# Reading an antibody interface on a zinc-ribbon protein

An aspartate ends the target chain, placing a negative charge at the edge of a site built mostly from loops and helices. The target is a bacterial zinc-ribbon domain-containing protein, and the binder is an antibody Fv. All structures and all shifts in binding described here are computed, with no measurement to confirm them.

Target sequence: MRTPAGTECRHYYEDFNRGRQTQECRLIKANTRSLPWTPPLCAKCRVPDVLRANGSPHLRLELTVRKRFGLFTALELTGYCGRHGRPVPDLMRGCEACAAED

Starting binder: VH: QVQLVQSGAEVKKPGSSVKVSCKASGGNFNLYAISWVRQAPGQGLEYLGYITLYYDFIRYNQKFKGRVTITADKSTSTAYMELSSLRSEDTAVYYCARNKGPTPSGLYLAYWGQGTMVTVSS VL: DVVMTQSPLSLPVTLGQPASISCRSSQSVLYSKGLSFLYWFQQRPGQSPRRLIYKASNRASGVPDRFSGSGSGTDFTLKISRVEAEDVGVYYCMQSLQFPYTFGQGTKLEIK

The predicted pose of the binder on its target:
């Protein structure tokens, strides 16, 4: 769905039907260690660009809302390869082991 | 075992649209990407775009901005490419192709469909 | 866009002799050390393209070992050690590092 920041994101969901006013990021909703998501966070989120560059079905992303220096909100994005069981340090490039396979 | 079977040849008038299908078999359709490539008569190959089936993420070559629509139906393991506002320059064989491995960026063209001839003439 | 330039564009070869096709990219297509996103395709007359070489130097399944690829970064070569009649067709290089993925102009191999 299109986020409030105007970007297309697979993990964004909204429902305003029948008086509901639900907006959520499904990556953050699945991450119980994260602070609550808010709609303005999508403006600085890297997830849409990562999925555009690295659409592997084995990429597992974890998105976390944290406070920095006790004061301002930041997004942390990490990922790992579910096929090779290892971190993906450069999310835009993806898993090098997957890239080496035929 | 991997097969990509495309829809039959089409003759179209300028200004109309064409929708080419590509039915994939062999493997799990949802793990792959389907690419679309065309070849005008006597000419080289030109990349139109692709869809990743796991994330439903679509990328278009900017050259075709606004005229190409790529879709898929996972229940029938079929991808589609629609080209609108057809011109005589769009006369070409249109191919679908699929990757073999788990990365969509490096292996999209391991398996090719038989091609679909689209002729645009008045 | 990354421009792929092939040389020669026409390649007449005597049966049983070697053939060599060059492909040069306008930007590096190196993904990581030893891994370039460069591919070679063969298109026989009236057929769909067929992948010959993936990642610069790896033969695809079912491709005869007389075909070999080499190069890294920007300069790549496809070699046929002994040309056979079935090798007639057009050969294309392609890069898939940077979208849109782009092909060379093609090299038409003919038996003279």
């Amino acid at each position: 769905m299109r986020t409030p920041a105007g970007t297309e994101c697979r993990h964004y969901y909204e429902d305003f039907n029948r008086g509901r006013q639900t907006q959520e990021c499904r990556l953050i909703k699945a991450n119980t260690r994260s602070l609550p998501w808010t709609p303005p966070l999508c403006a600085k989120c890297r997830v849409p660009d990562v999925l555009r560059a690295n659409g592997s079905p084995h990429l597992r992303l974890e998105l976390t809302v944290r406070k920095r220096f006790g004061l301002f909100t930041a997004l942390e994005l990490t990922g790992y390869c579910g096929r090779h069981g290892r971190p993906v340090p450069d999310l835009m490039r993806g898993c090098e082991a997957c890239a080496a396979e035929d | 075992q991997v097969q990509l079977v495309q829809s039959g040849a089409e003759v179209k008038k300028p200004g109309s649209s064409v929708k080419v299908s590509c039915k994939a078999s062999g493997g799990n359709f949802n793990l792959y990407a389907i690419s679309w490539v065309r070849q005008a008569p006597g000419q080289g190959l030109e990349y139109l775009g692709y869809i990743t089936l796991y994330y439903d993420f679509i990328r278009y070559n900017q050259k075709f901005k606004g005229r190409v629509t790529i879709t898929a139906d996972k229940s029938t393991s079929t991808a589609y490419m629609e080209l609108s506002s057809l011109r005589s320059e769009d006369t070409a064989v249109y191919y679908c192709a699929r990757n073999k491995g788990p990365t969509p960026s490096g292996l999209y063209l391991a398996y090719w469909g038989q091609g679909t001839m689209v002729t645009v003439s008045s | 866009d990354v421009v792929m330039t092939q040389s020669p564009l026409s390649l007449p070869v005597t049966l049983g002799q070697p053939a060599s096709i060059s492909c040069r990219s306008s930007q590096s297509v190196l993904y990581s050390k030893g891994l370039s996103f460069l591919y070679w395709f063969q298109q026989r007359p009236g057929q769909s393209p067929r992948r010959l070489i993936y990642k610069a130097s790896n033969r695809a399944s079912g491709v005869p070992d007389r075909f070999s690829g080499s190069g890294s970064g920007t300069d790549f070569t496809l070699k046929i050690s002994r040309v056979e009649a079935e090798d007639v067709g057009v050969y294309y290089c392609m890069q898939s590092l940077q979208f849109p993925y782009t092909f060379g102009q093609g090299t038409k191999l003919e038996i003279k």

Binder residues carry VH or VL and are numbered sequentially along each chain; residues without a prefix belong to the target. Each mutant is compared with its parent, the best design so far.

## VH CDR3 and the neighboring VL surface

Q: What does arginine in place of VH Gly106 do?

A: Predicted binding is stronger, and this mutant becomes the parent. The CDR3 glycine has no steady contact, whereas arginine hydrogen-bonds to the backbone of target Met92. Its length probably brings that loop within reach.

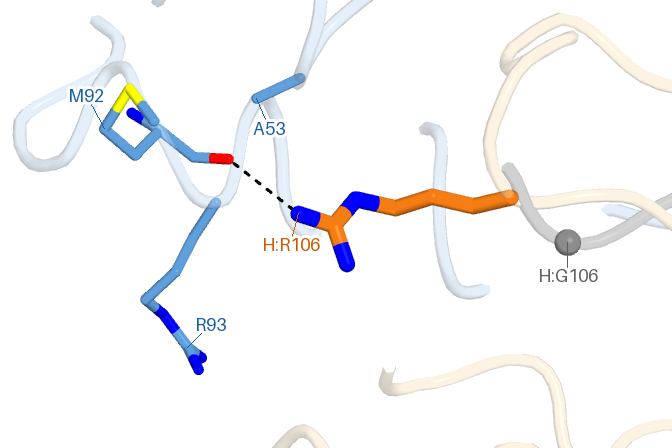
Arginine (orange) in place of VH Gly106 (gray), with target Ala53, Met92 and Arg93 (blue). Throughout, dashed lines are the polar contacts of just the one model drawn; the description keeps to bonds found in a majority of the models.

Q: How does lysine fare in place of VL Tyr54?

A: The modelled interaction gets much weaker. This framework tyrosine rests against target Asp102, and with lysine no reliable complex emerges. Although lysine offers an opposite charge, it apparently cannot replace the ring's packing.

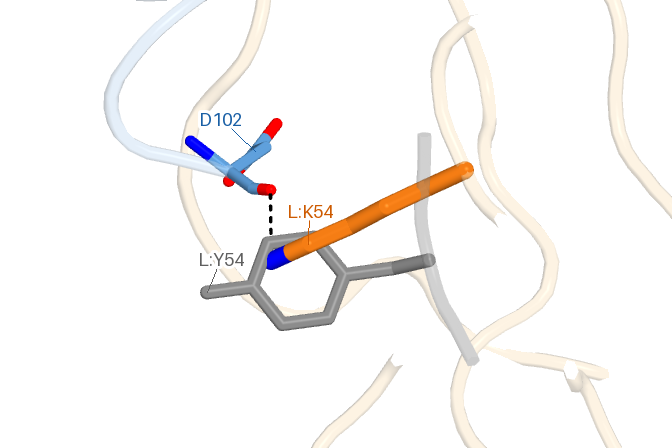
Lysine in place of VL Tyr54, with target Asp102.

## Nonpolar contacts in VH CDR2 and VL CDR1

Q: What follows from isoleucine in place of VH Phe57 and glycine in place of VL Phe37?

A: This mutant is expected to be a far weaker binder. The parent's rings touch target Arg52 and Ala99, respectively. The mutant cannot be placed with confidence, and neither mutation can be blamed alone.

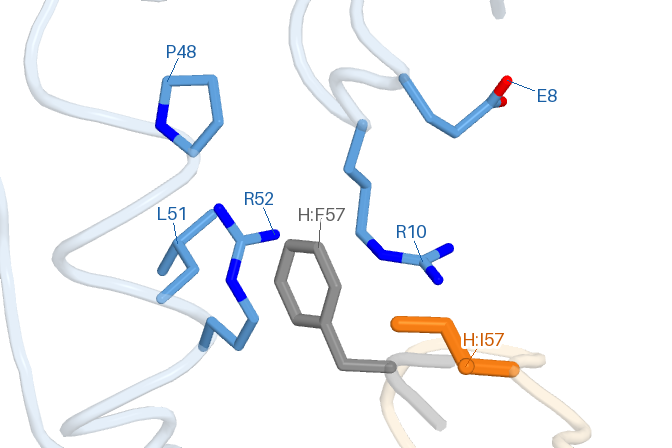
Isoleucine in place of VH Phe57, with target Arg10, Leu51 and Arg52.

Q: What about serine in place of VL Leu35 with histidine in place of VL Tyr54?

A: Predicted binding is much weaker. In the parent, leucine covers target Ala100 and tyrosine meets Asp102. Smaller, more polar replacements may give up that packing, but the mutant's position is too uncertain to tell.

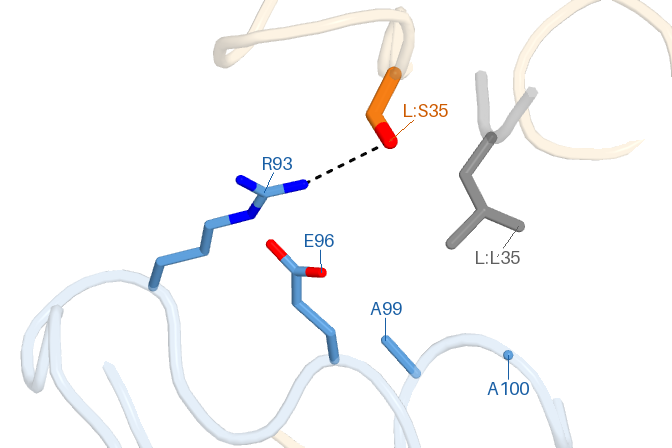
Serine in place of VL Leu35, with target Glu96, Ala99 and Ala100.

Q: How does valine fare in place of VH Phe57?

A: The modelled interaction gets stronger, and valine is carried forward. It keeps the contact with target Arg52 and adds Leu51, suggesting that a compact side chain fits this helix better. The gain comes despite VH Lys74 approaching the like-charged target Arg10.

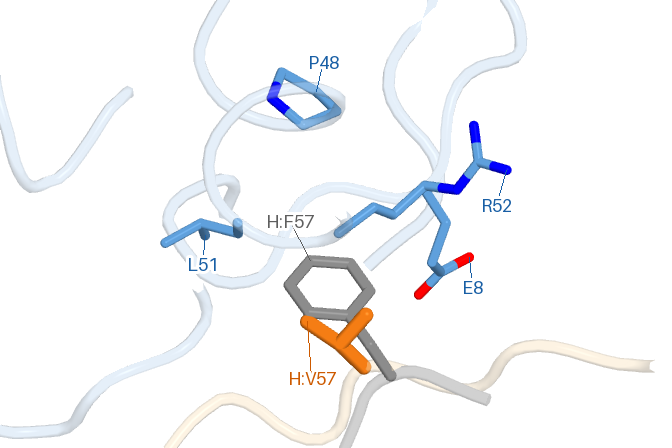
Valine in place of VH Phe57, with target Pro48, Leu51 and Arg52.

## Around the target's Gly55 loop

Q: What happens with glutamine in place of both VH Tyr55 and VH Ser105?

A: Predicted binding is weaker. The tyrosine lies against target Arg10, Leu51 and Gly55 and hydrogen-bonds to the Leu59 backbone. Its replacement bonds to Arg10 and the Ser56 backbone but loses Leu51 and Leu59. In CDR3, the other glutamine trades Ala53 and Asn54 for the Arg93 backbone. The new hydrogen bonds seem not to repay the combined losses.

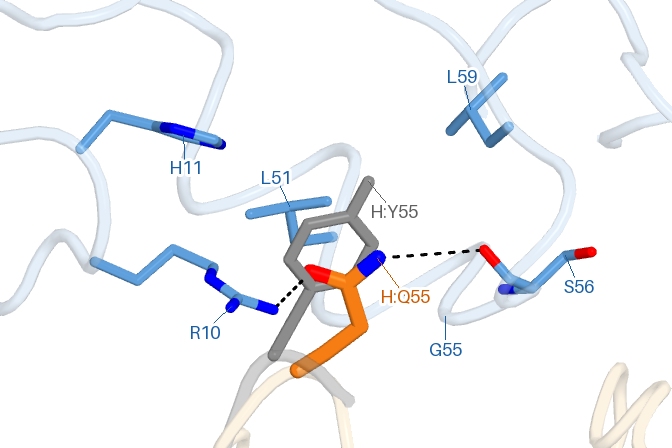
Glutamine in place of VH Tyr55, with target Arg10, Leu51, Gly55, Ser56 and Leu59.

Q: And phenylalanine in place of VH Leu31 with lysine in place of VH Ser105?

A: The pair is expected to make a weaker binder. Phenylalanine touches target Pro57, as leucine does. Lysine bonds to the backbone of Arg93 instead of Ala53, while VH Pro102 loses Ser56, Cys98 and Glu101. A disturbed CDR3 is a plausible cause, though neither mutation is isolated.

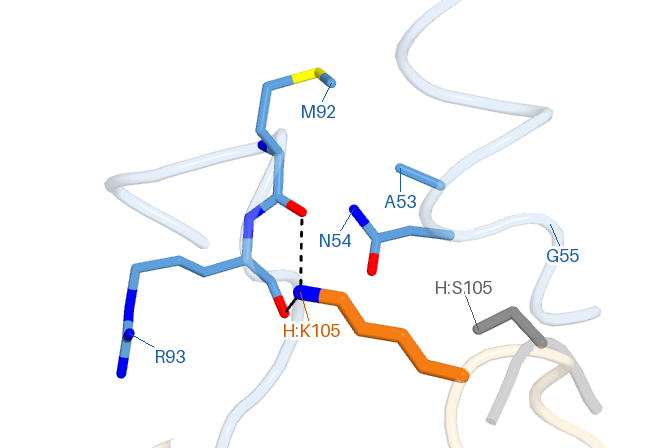
Lysine in place of VH Ser105, with target Ala53, Asn54 and Arg93.

Q: What does aspartate in place of VH Tyr55 do?

A: The modelled interaction gets far weaker, with no dependable arrangement of the complex. Aspartate might attract target Arg10, but it is probably too short and polar to cover Leu51 and Gly55 as tyrosine does.

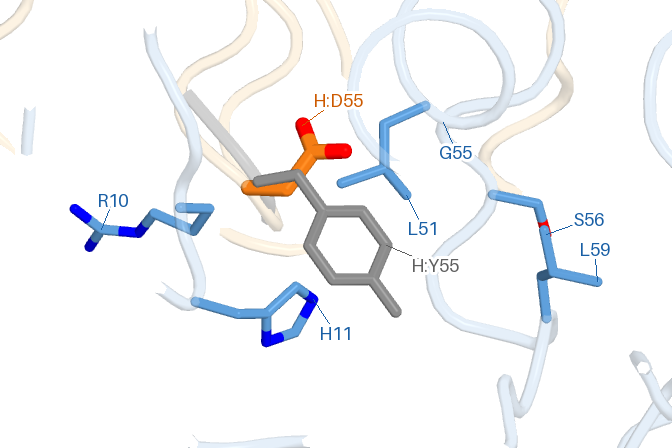
Aspartate in place of VH Tyr55, overlaid on the parent's pose, with target Arg10, Leu51 and Gly55.

## The target's tail and the Arg52 helix

Q: What is the effect of valine in place of VL Lys55?

A: Predicted binding is much weaker. This CDR2 lysine touches target Ala100 and hydrogen-bonds to the backbones of Ala99 and Glu101. Valine's side chain cannot donate such bonds, which may explain why no convincing complex forms in the model.

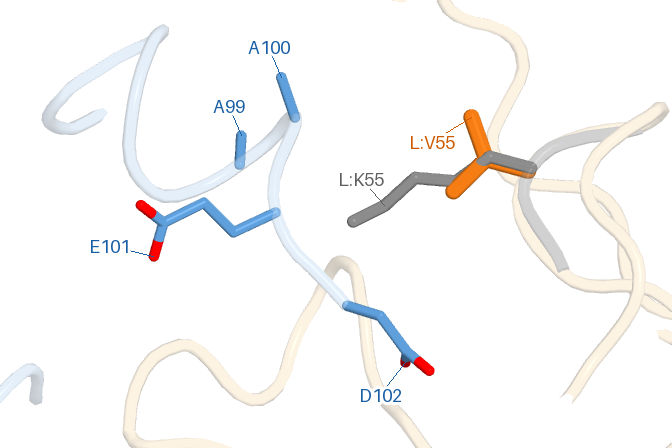
Valine in place of VL Lys55, overlaid on the parent's pose, with target Ala99 through Asp102.

Q: How does lysine in place of VH Arg59 combine with valine in place of VL Tyr54?

A: A far weaker binder is expected. The parent's arginine sits near the like-charged target Arg52, and its tyrosine meets Asp102. The mutant's contacts are uncertain. Losing the tyrosine is the likelier cause, since replacing it alone with lysine is also costly.

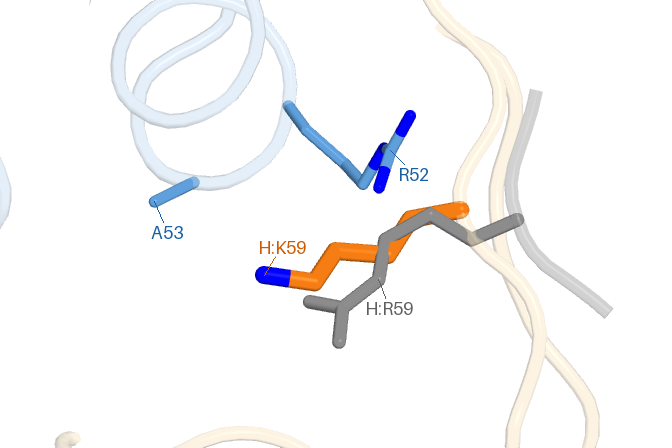
Lysine in place of VH Arg59, with target Arg52 and Ala53.

## VH loops facing target Gly55 through His58

Q: What comes of alanine in place of VH Ile58 and serine in place of VH Pro102?

A: Predicted binding is stronger, and both mutations join the parent. Alanine only grazes target Arg52, where isoleucine has no steady contact. Serine hydrogen-bonds to His58, replacing proline's contacts with Ser56, Arg83, Cys98 and Glu101. Nearby, VH Thr52 gains Gly55 and VH Arg59 gains Ala53, while VH Ser105 loses its bond to Ala53. The credit belongs to the pair.

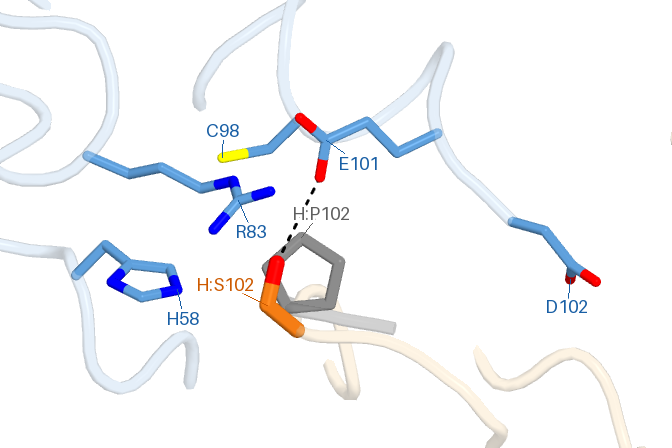
Serine in place of VH Pro102, with target His58, Arg83, Cys98 and Glu101.

Q: What does glutamine in place of VH Thr52 do?

A: The modelled interaction gets weaker. Both residues touch target Gly55, and glutamine even adds a hydrogen bond to its backbone, so the contacts do not explain the result.

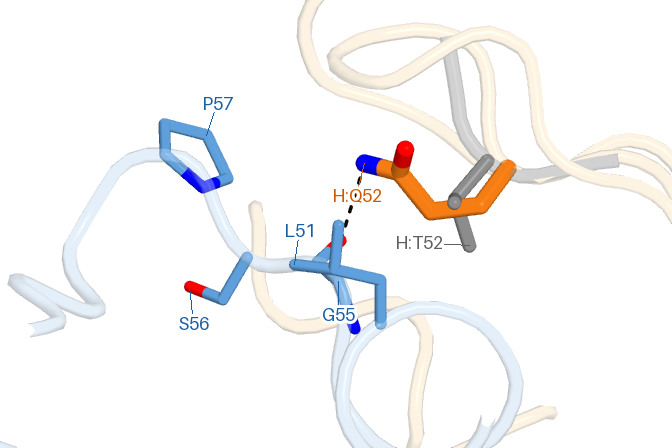
Glutamine in place of VH Thr52, with target Leu51, Gly55 and Ser56.

Q: How does proline fare in place of VH Tyr54?

A: It is expected to give a weaker binder. Contact with target Pro57 survives, but the hydrogen bond from the binder's backbone to Arg10 disappears, and VH Arg59 leaves Ala53. Proline may reshape CDR2 at a cost that new contacts elsewhere do not cover.

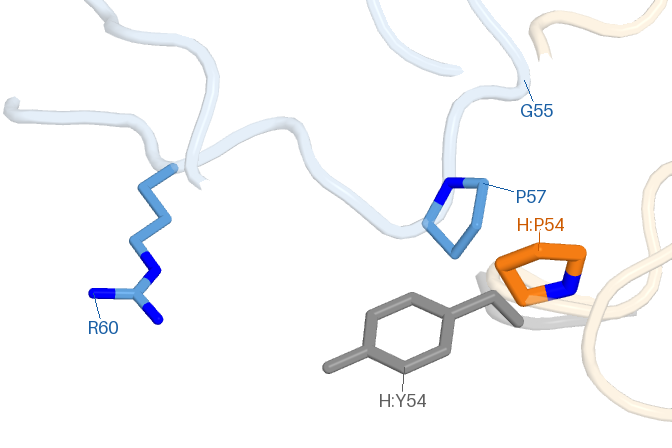
Proline in place of VH Tyr54, with target Gly55, Pro57 and Arg60.

Q: What about glycine in place of VH Pro104 with serine in place of VH Tyr108?

A: Predicted binding is about the same, and the parent stays. Proline's packing against target Ser56 and Pro57 fades to a light touch. Serine brushes Asp102, whereas tyrosine has no steady partner. Either both mutations matter little or their effects cancel.

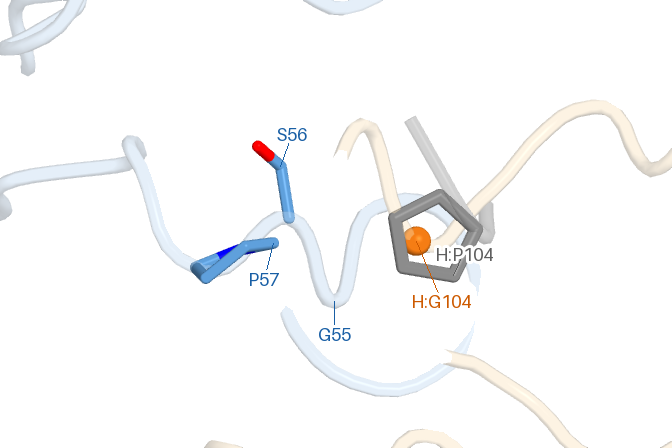
Glycine in place of VH Pro104, with target Gly55, Ser56 and Pro57.

Q: What happens with leucine in place of VH Tyr55?

A: The modelled interaction gets much weaker. Leucine still meets target Arg10, Leu51 and Gly55 but loses the bond to the Leu59 backbone, and VH Thr52, VH Val57 and VH Arg59 all lose packing. Alongside glutamine and aspartate, this suggests that the position needs tyrosine's combination of ring and hydroxyl.

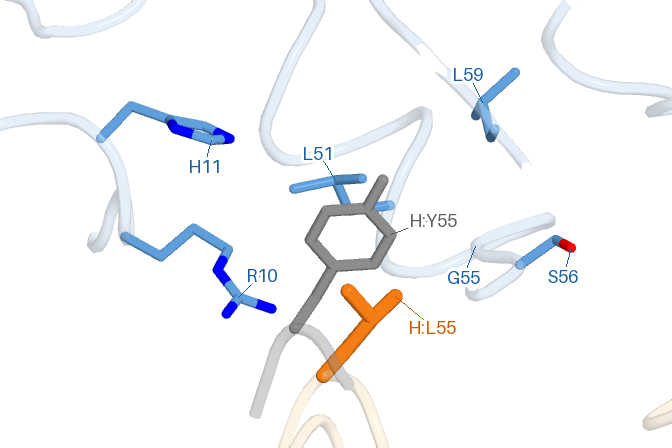
Leucine in place of VH Tyr55, with target Arg10, Leu51, Gly55 and Leu59.

## VL CDR1 and the target's Glu96 helix

Q: What follows from valine in place of VL Tyr31 and glutamate in place of VL Leu35?

A: Predicted binding is far weaker. The tyrosine hydrogen-bonds with target Arg93 and lies across Arg93, Glu96 and Ala99, while leucine covers Ala99 and Ala100. Neither replacement holds a steady contact. Valine may lack reach, and glutamate may suit the alanines poorly, but their shares cannot be separated.

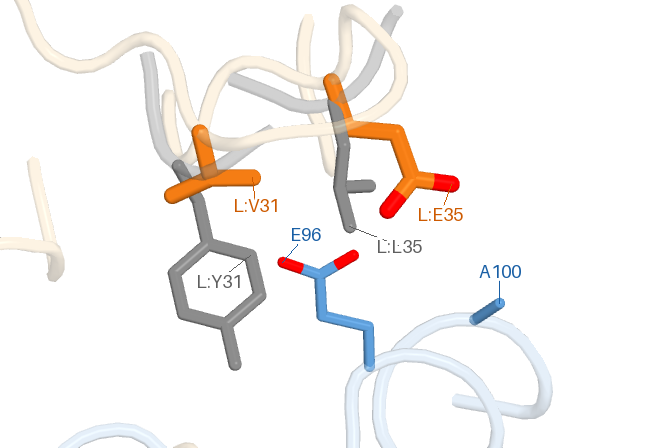
Valine and glutamate in place of VL Tyr31 and VL Leu35, with the parent overlaid on the new pose and target Glu96 and Ala100.

Q: What does asparagine in place of VL Ser32 do?

A: The modelled interaction is essentially unchanged, so serine stays. Asparagine turns a glancing contact with target Glu96 into a hydrogen bond, which perhaps only replaces bonds to water.

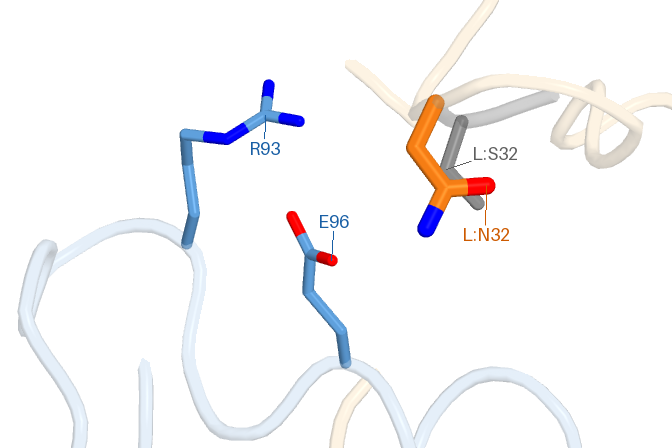
Asparagine in place of VL Ser32, with target Arg93 and Glu96.

## The whole interface

The best design carries VH Val57, VH Ala58, VH Ser102 and VH Arg106, and is expected to be a much stronger binder than the start. The arginine's earlier bond to target Met92 is not among its steady contacts.

Best design: VH: QVQLVQSGAEVKKPGSSVKVSCKASGGNFNLYAISWVRQAPGQGLEYLGYITLYYDVARYNQKFKGRVTITADKSTSTAYMELSSLRSEDTAVYYCARNKGSTPSRLYLAYWGQGTMVTVSS VL: DVVMTQSPLSLPVTLGQPASISCRSSQSVLYSKGLSFLYWFQQRPGQSPRRLIYKASNRASGVPDRFSGSGSGTDFTLKISRVEAEDVGVYYCMQSLQFPYTFGQGTKLEIK

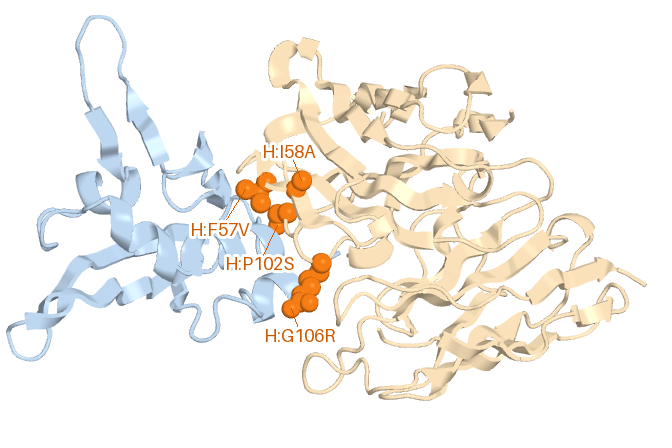
The final complex, with the target pale blue, the binder pale orange and side chains that differ from the start as orange spheres.

Around target Leu51 through Leu59, the predictions favor tyrosine at VH 55 for both packing and a backbone hydrogen bond, and compact, nonpolar valine at VH 57. They also favor arginine over glycine at VH 106, and a small residue at VH 58 paired with a serine at VH 102 that reaches target His58.

Along the target's tail, they favor tyrosine at VL 54 against Asp102, which also forms salt bridges with VH Lys100 and VL Arg51, and lysine at VL 55 to bond with the backbone. Aromatic or nonpolar side chains at VL 31, VL 35 and VL 37 appear useful, though that evidence comes from paired mutations.

The predictions disfavor proline at VH 54, glutamine at VH 52, and trading a well-packed tyrosine for a charge merely because the opposite charge lies nearby.